The starting design was a 120-residue nanobody that lay with its CDR3 across a largely hydrophobic face of the target, an ABC transporter related protein from Ferrimonas balearica.

Target sequence: MIKVENLLYSIGSNTIIKNLSLEFGHGDTLVTGPNGCGKTTLLMIICGLINPTRGSVTVDKAFQSGTQTFSLSTEAITPPQNFTASQLLSLFNRYNHVDAERQCELIDKTEMCQFLNFNIGELSTGSKKKLSLITAISKRSKILLLDEPFNGLDNESLLVFESTLSDDTRGKIIVDHNNKLKINNTFHLG

Starting nanobody: EVQLAESGGGLVEPGGSLRLSCAASGRTISDILLGWGRQAPGKQRELVATIMFDGSTRYVDSVKGRFTISRDNAKNTVYLQMNSLKPEDTAVYYCNALELVPANVLRQSWGQGTQVTVSS

Predicted starting complex, target first:
Amino acid sequence: MIKVENLLYSIGSNTIIKNLSLEFGHGDTLVTGPNGCGKTTLLMIICGLINPTRGSVTVDKAFQSGTQTFSLSTEAITPPQNFTASQLLSLFNRYNHVDAERQCELIDKTEMCQFLNFNIGELSTGSKKKLSLITAISKRSKILLLDEPFNGLDNESLLVFESTLSDDTRGKIIVDHNNKLKINNTFHLG
Amino acid sequence: EVQLAESGGGLVEPGGSLRLSCAASGRTISDILLGWGRQAPGKQRELVATIMFDGSTRYVDSVKGRFTISRDNAKNTVYLQMNSLKPEDTAVYYCNALELVPANVLRQSWGQGTQVTVSS
Repeated sequence: MIKVENLLYSIGSNTIIKNLSLEFGHGDTLVTGPNGCGKTTLLMIICGLINPTRGSVTVDKAFQSGTQTFSLSTEAITPPQNFTASQLLSLFNRYNHVDAERQCELIDKTEMCQFLNFNIGELSTGSKKKLSLITAISKRSKILLLDEPFNGLDNESLLVFESTLSDDTRGKIIVDHNNKLKINNTFHLG
Repeated sequence: EVQLAESGGGLVEPGGSLRLSCAASGRTISDILLGWGRQAPGKQRELVATIMFDGSTRYVDSVKGRFTISRDNAKNTVYLQMNSLKPEDTAVYYCNALELVPANVLRQSWGQGTQVTVSS
């Protein structure tokens, strides 16, 4: 599915990722490692949000879909704080291929409907996480990149997203300390 | 990465007009969503106007009918025409860019801001 070759990423004199090579298969992969070892950075490099200092990421032709190749959910990227949740969804839906029915169902099941007119900056950390997951899951992407998707969720929303992601047949690259999806294929970074 | 430079702020009497300009570099503005935000003292920054790829515009209710956002793709510039200014419009005004980057992420960039003061 994805090949990572000789990846190096540094910020100034601080090297975050050193000479990393690995392949992600068609199924799900759990990425593990100590905090600060570059798990979030790896996900952002894979989807092209940041460029590595050296090395390459290659996506198999069968999974390439231009801007629709990846979905990403991570707290490391701050959403536009001064948009309402509904404005963010409207922009997202305008510029992505979206399963609108699935998006509406997730909004309802996670009780996000009451927050759609709130500015993103007014939302709790948990509500921001729900919005991030709803957009990532409802995008008709080929590959899911999920950075701590269950951390900070209320119990009911956790069950909704756990069930939704367990039933999702897309290949997933997940950082999750508790391994809620019970993923067997593990890669340790660090 | 897009870089944004605002100009056109100043002091104006109530009922007056100002035109803000924002020069964009690093990207063509046809590939990004552009807007204007403002931040009054002690308040959160709010978007007040946006212009989409197709030229459609959005405004918050408090400025609708008084403010007009426009763009000139040949000059890589976005404008905010502010008419019928009120003391409540006093704020630092920021040019805003939203880039659609891979993986369903909107990357937001802000300029350094230009002060608009409306006082009698």

Residues are numbered sequentially along each chain, not by an antibody scheme. Every structure and effect described here was computed, and none was confirmed by experiment.

Binder L33 in CDR1, with M52 and F53 in CDR2, rested against the target helix carrying L91 and Y95, while binder D54 formed a salt bridge with target R94. Framework L47 and CDR3 L98 met the target loop around F83. Further along CDR3, A103 reached target C47 and the F70 to L72 strand, and N104 hydrogen-bonded to the backbone of target L72. This design was the first baseline, and all substitutions below were made in the binder.

## Candidate 1: positions 98 and 103

L98->W + A103->V, both in CDR3, left predicted binding essentially unchanged. Tryptophan covered the same target residues as leucine, P80 and F83. Valine kept target C47 but traded the strand for L49, and the nanobody settled differently. The extra bulk brought no net gain, and neither substitution was kept.

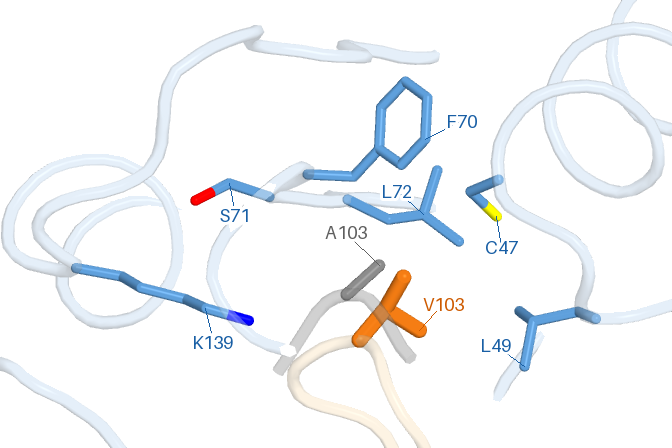
A103->V is shown near target C47, L49, F70 and L72, with the old side chain gray, the new one orange and target residues blue. In every panel, a dashed line is a polar contact in that particular model; the text counts only contacts that most of the models share.

## Candidate 2: positions 32 and 103

I32->A + A103->L came out ahead in the prediction and became the baseline. In CDR1, position 32 went from no stable contact to grazing target Y95. Leucine at 103 spanned target C47, G48, L49 and F70, a plausible fit for a larger nonpolar side chain. The nanobody also repositioned, so that its D31 formed a salt bridge with target R94 and its T50 a hydrogen bond with target Q87. Neither substitution could be credited alone.

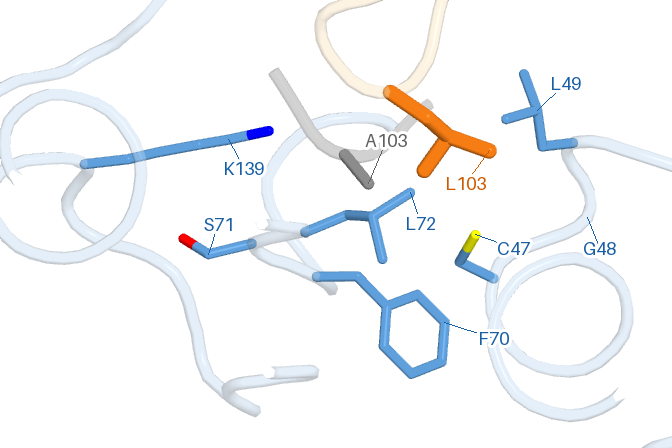
A103->L is shown among target C47, G48, L49 and F70.

## Candidate 3: positions 33 and 58

The predicted effect of L33->F + R58->I was strongly negative. Leucine had lain against target F83 and Q87, and the CDR2 arginine against T84. The model could not place the altered nanobody with confidence, so no new contacts could explain the loss. The baseline stood.

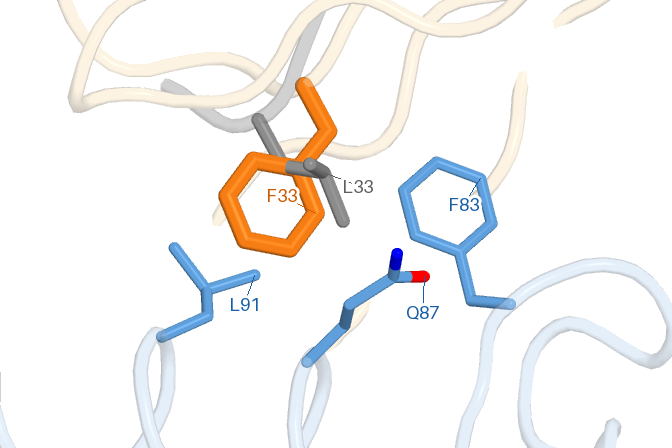
L33->F is shown with target F83, Q87 and L91.

## Candidate 4: position 102

P102->A greatly improved predicted binding and was carried forward. Both residues only brushed target L49, so the change seemed to act through the rest of CDR3. Binder N104 exchanged hydrogen bonds with target N96 and K139 for one to the L72 backbone, while binder V105 reached target I77 and binder Q108 reached F83. Removing proline's ring, which restricts the backbone, may have let the loop seat better.

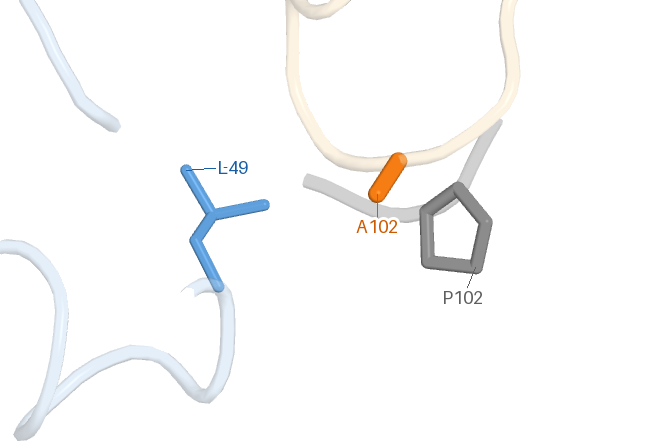
P102->A is shown beside target L49.

## Candidate 5: positions 103 and 104

L103->F + N104->D underperformed in silico and was dropped. Phenylalanine retained leucine's contacts with target C47, L49 and F70. Aspartate stayed against target F92 but lost the hydrogen bond to the L72 backbone. Unlike asparagine, its side chain normally cannot donate a hydrogen bond, which offered a likely explanation, although the phenylalanine may have contributed.

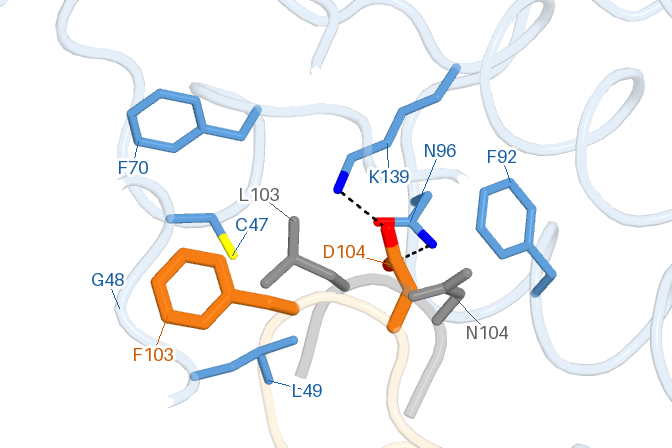
L103->F + N104->D is shown near target C47, L49, F70 and F92.

## Candidate 6: position 104

With N104->R, the nanobody was much less likely to bind, by the model. Arginine left target L72 and F92 and hydrogen-bonded instead to T135 and the S132 backbone. These bonds evidently did not compensate, suggesting that the original site suited a short, neutral amide. Asparagine was retained.

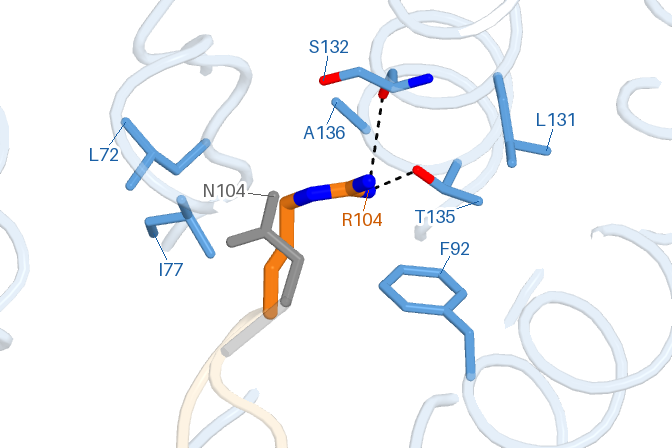
N104->R is shown with target L72, F92, S132 and T135.

## Candidate 7: positions 103 and 106

L103->G + L106->F outperformed the baseline in silico and replaced it. Glycine gave up the contacts with target C47, L49 and F70, but its backbone hydrogen-bonded to target N96. At 106, also in CDR3, phenylalanine met the same target residues as leucine: P80, L88 and L91. The ring may have filled this hydrophobic patch more fully, or the new backbone bond may have mattered more.

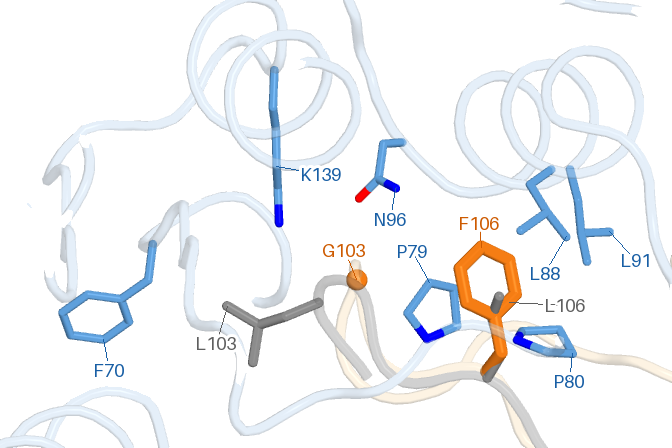
L103->G + L106->F is shown with target P80, L88, L91 and N96.

## Candidate 8: positions 33 and 98

L33->F + L98->Y sharply reduced predicted binding and was discarded. Phenylalanine added target L91 to its contacts, while tyrosine lost L91 and hydrogen-bonded to target N82. Binder L47 meanwhile parted from target F83, and binder T50 lost its bond to Q87. The rings may have crowded their neighbors. Both candidates containing F33 had fared very poorly, though neither tested it alone.

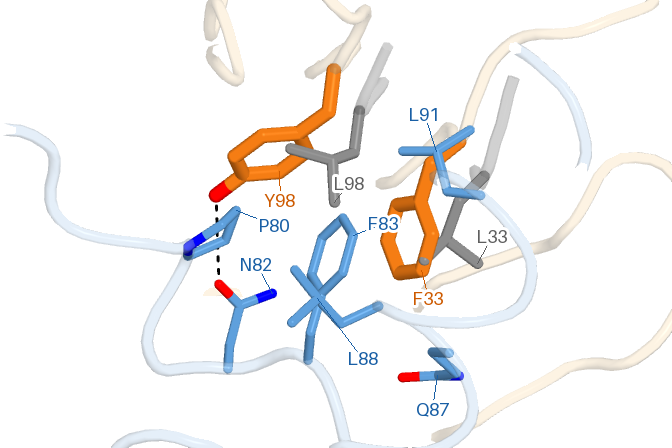
L33->F + L98->Y is shown around target N82, F83, Q87 and L91.

## Candidate 9: positions 32 and 103

A32->M + G103->L had a positive predicted effect, and both substitutions entered the baseline. Methionine made no lasting target contact, where alanine had grazed Y95. Leucine recovered target C47, L49 and F70 while keeping the backbone bond to N96. Having both interactions at once was the likelier source of the gain, although an indirect role for methionine remained possible.

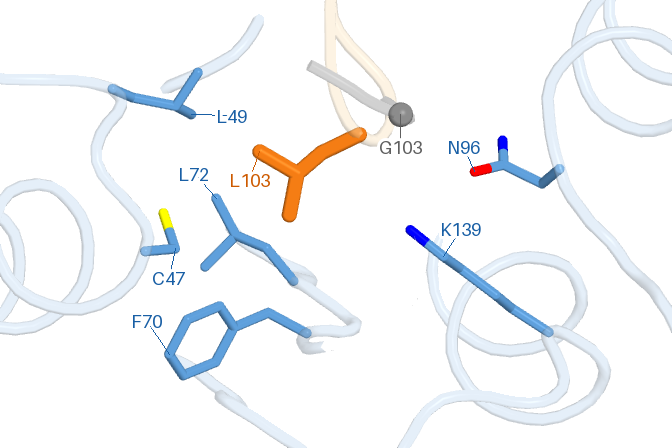
G103->L is shown with target C47, L49, F70 and N96.

## Candidate 10: position 103

L103->R came out behind in the prediction, so leucine stayed. Arginine touched target L49 and T67 but lost C47, F70 and the backbone bond to N96. A long, charged side chain appeared poorly suited to this mostly nonpolar patch.

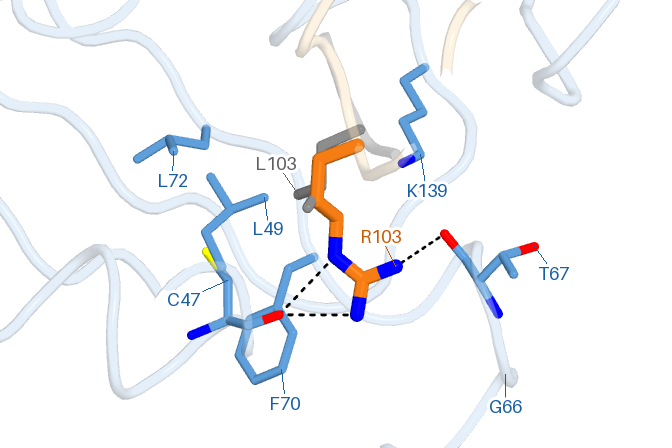
L103->R is shown near target C47, L49, T67 and F70.

## Candidate 11: positions 31 and 100

Predicted binding was reduced by D31->I + L100->E, and the baseline was kept. Isoleucine in CDR1 lay against target R94 and Y95 but could not preserve the salt bridge. In CDR3, glutamate kept target Y95 and hydrogen-bonded to N96, but lost F92. Either the missing charge pair or a carboxylate in an aromatic setting could have been costly.

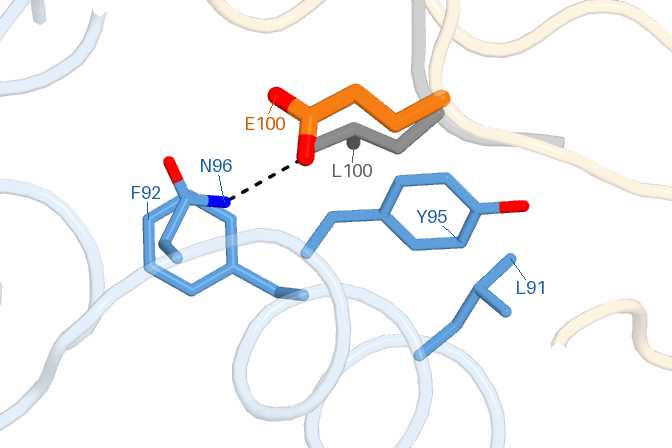
L100->E is shown with target F92, Y95 and N96.

## Candidate 12: positions 53 and 101

F53->Y + V101->I had no appreciable predicted effect and was not adopted. Tyrosine in CDR2 kept the contacts with target S90, L91 and R94 and added a hydrogen bond to the S90 backbone. In CDR3, a light touch on target Y95 became a bond from the isoleucine backbone. Such bonds may gain little when they merely replace bonds to water.

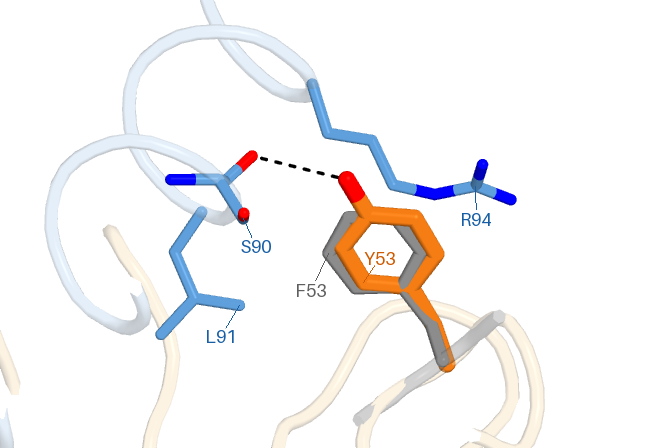
F53->Y is shown against target S90, L91 and R94.

## Candidate 13: position 31

After D31->N, predicted binding was about the same, and aspartate was retained. Asparagine replaced the salt bridge to target R94 with a hydrogen bond and also engaged Y95, while binder L103 lost its bond to target N96. The negative charge thus appeared dispensable when a polar contact took its place.

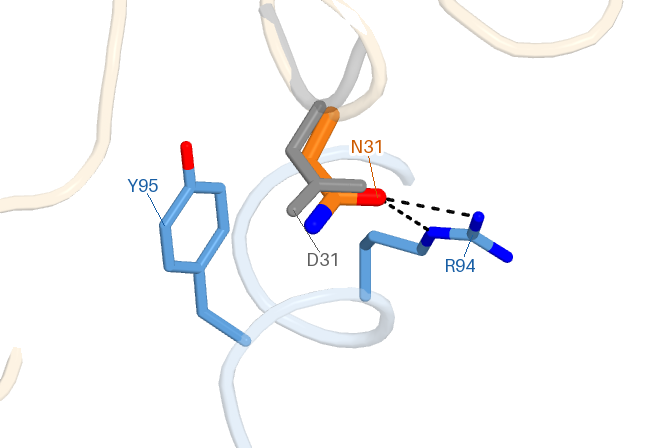
D31->N is shown beside target R94 and Y95.

## Candidate 14: position 52

M52->L in CDR2 was roughly level with the baseline in silico and was not carried forward. Leucine held target S90 and L91 but no longer reached Q87, suggesting that either nonpolar side chain covered the helix adequately.

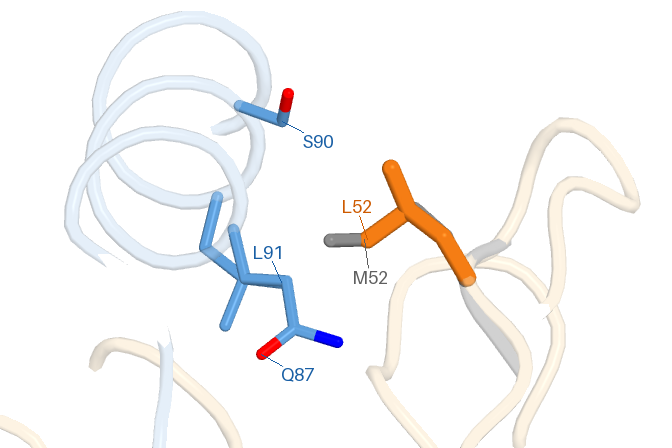
M52->L is shown with target Q87, S90 and L91.

## Candidate 15: positions 102 and 106

A102->P + F106->L fell far behind in the prediction and was set aside. Leucine still met target P80, L88 and L91. Proline lay against target T67, where alanine had skimmed L49 and Y95, and the adjacent binder L103 lost target F70 and its bond to N96. This agreed with the earlier inference that proline constrained CDR3 unfavorably, though the smaller side chain at 106 may have shared the cost.

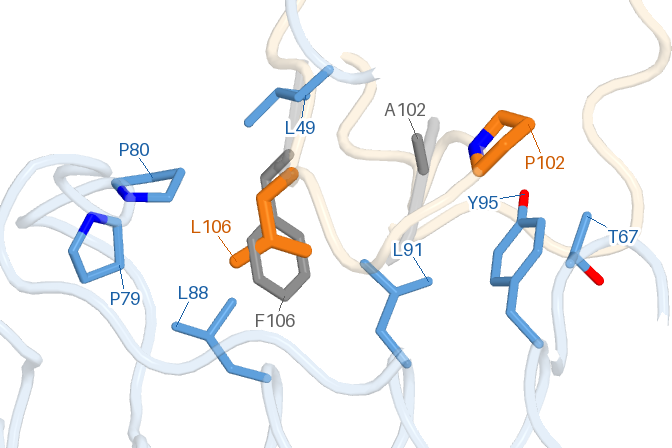
A102->P + F106->L is shown with target L49, T67, P80, L88 and L91.

## Candidate 16: positions 33 and 98

L33->I + L98->A made the nanobody less likely to bind, by the model, and the baseline stood. Isoleucine preserved the contacts with target F83, Q87 and L91. Alanine kept F83 but fell short of P80 and L91, so lost hydrophobic coverage at 98 was the more evident explanation.

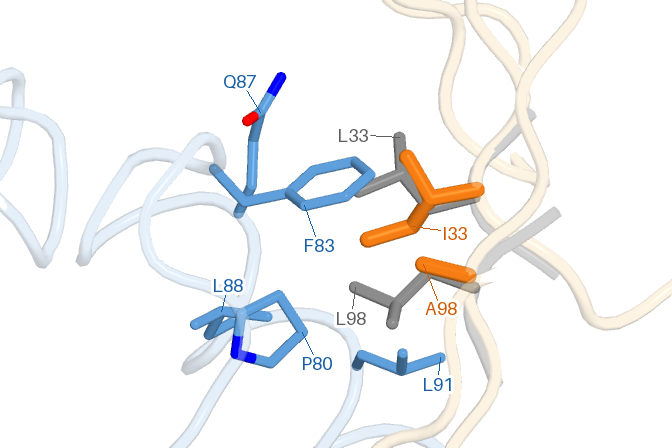
L33->I + L98->A is shown around target P80, F83, Q87 and L91.

## Candidate 17: positions 103 and 108

The predicted effect of L103->A + Q108->E was negative, and neither was kept. Alanine lost target C47, L49 and F70 and the bond to N96, only grazing F92, N96 and K139. Glutamate, late in CDR3, made weaker contact with target F83 than glutamine had. Either loosening could have accounted for the result.

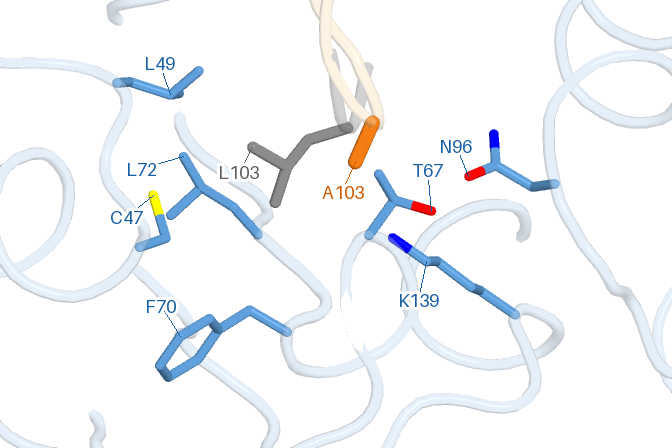
L103->A is shown near target C47, L49, F70 and N96.

## Candidate 18: positions 31 and 100

D31->G + L100->K underperformed by a wide margin in silico, leaving the baseline in place. Glycine gave up the salt bridge to target R94, though its backbone bonded to Y95. Lysine kept target Y95 but lost F92, as glutamate had, and binder F106 parted from target P80. Both charges at 100 had accompanied a decline, but always together with a change at 31.

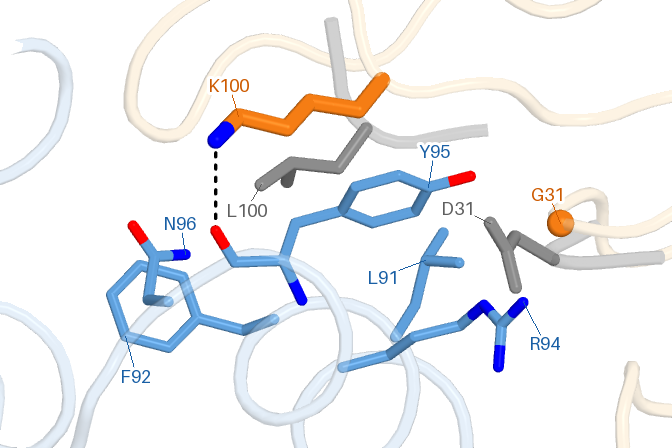
D31->G + L100->K is shown with target F92, R94 and Y95.

## The resulting design and what the target favors

The best design was candidate 9, carrying I32->M + P102->A + A103->L + L106->F relative to the start. Its interface was modelled with confidence, and its predicted binding was greatly improved.

Final nanobody: EVQLAESGGGLVEPGGSLRLSCAASGRTISDMLLGWGRQAPGKQRELVATIMFDGSTRYVDSVKGRFTISRDNAKNTVYLQMNSLKPEDTAVYYCNALELVALNVFRQSWGQGTQVTVSS

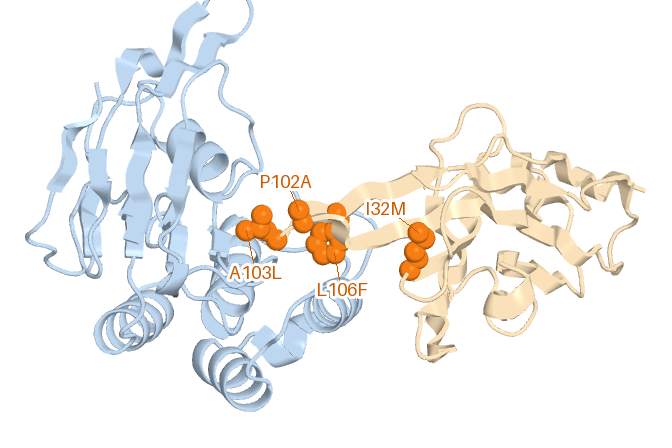
The whole final complex is shown with the target pale blue, the binder pale orange and side chains that differ from the start as orange spheres.

The predictions favored a CDR3 that spread nonpolar side chains across the target: binder L98 and F106 around target P80 and L91, binder L100 against target F92 and Y95, and binder L103 against target C47, L49 and F70. Single substitutions gave the clearest evidence, favoring alanine over proline at 102, leucine over arginine at 103, and asparagine over arginine at 104, where the amide bonded to the target L72 backbone.

Along the target helix, the model accepted aspartate or asparagine at binder position 31, methionine or leucine at 52, and an aromatic ring at 53. Paired substitutions argued more tentatively against phenylalanine at 33, alanine or tyrosine at 98, a charge at 100 and aspartate at 104. Overall, the predictions favored keeping hydrophobic coverage and the seating of CDR3, and gave little reward for new hydrogen bonds made at their expense.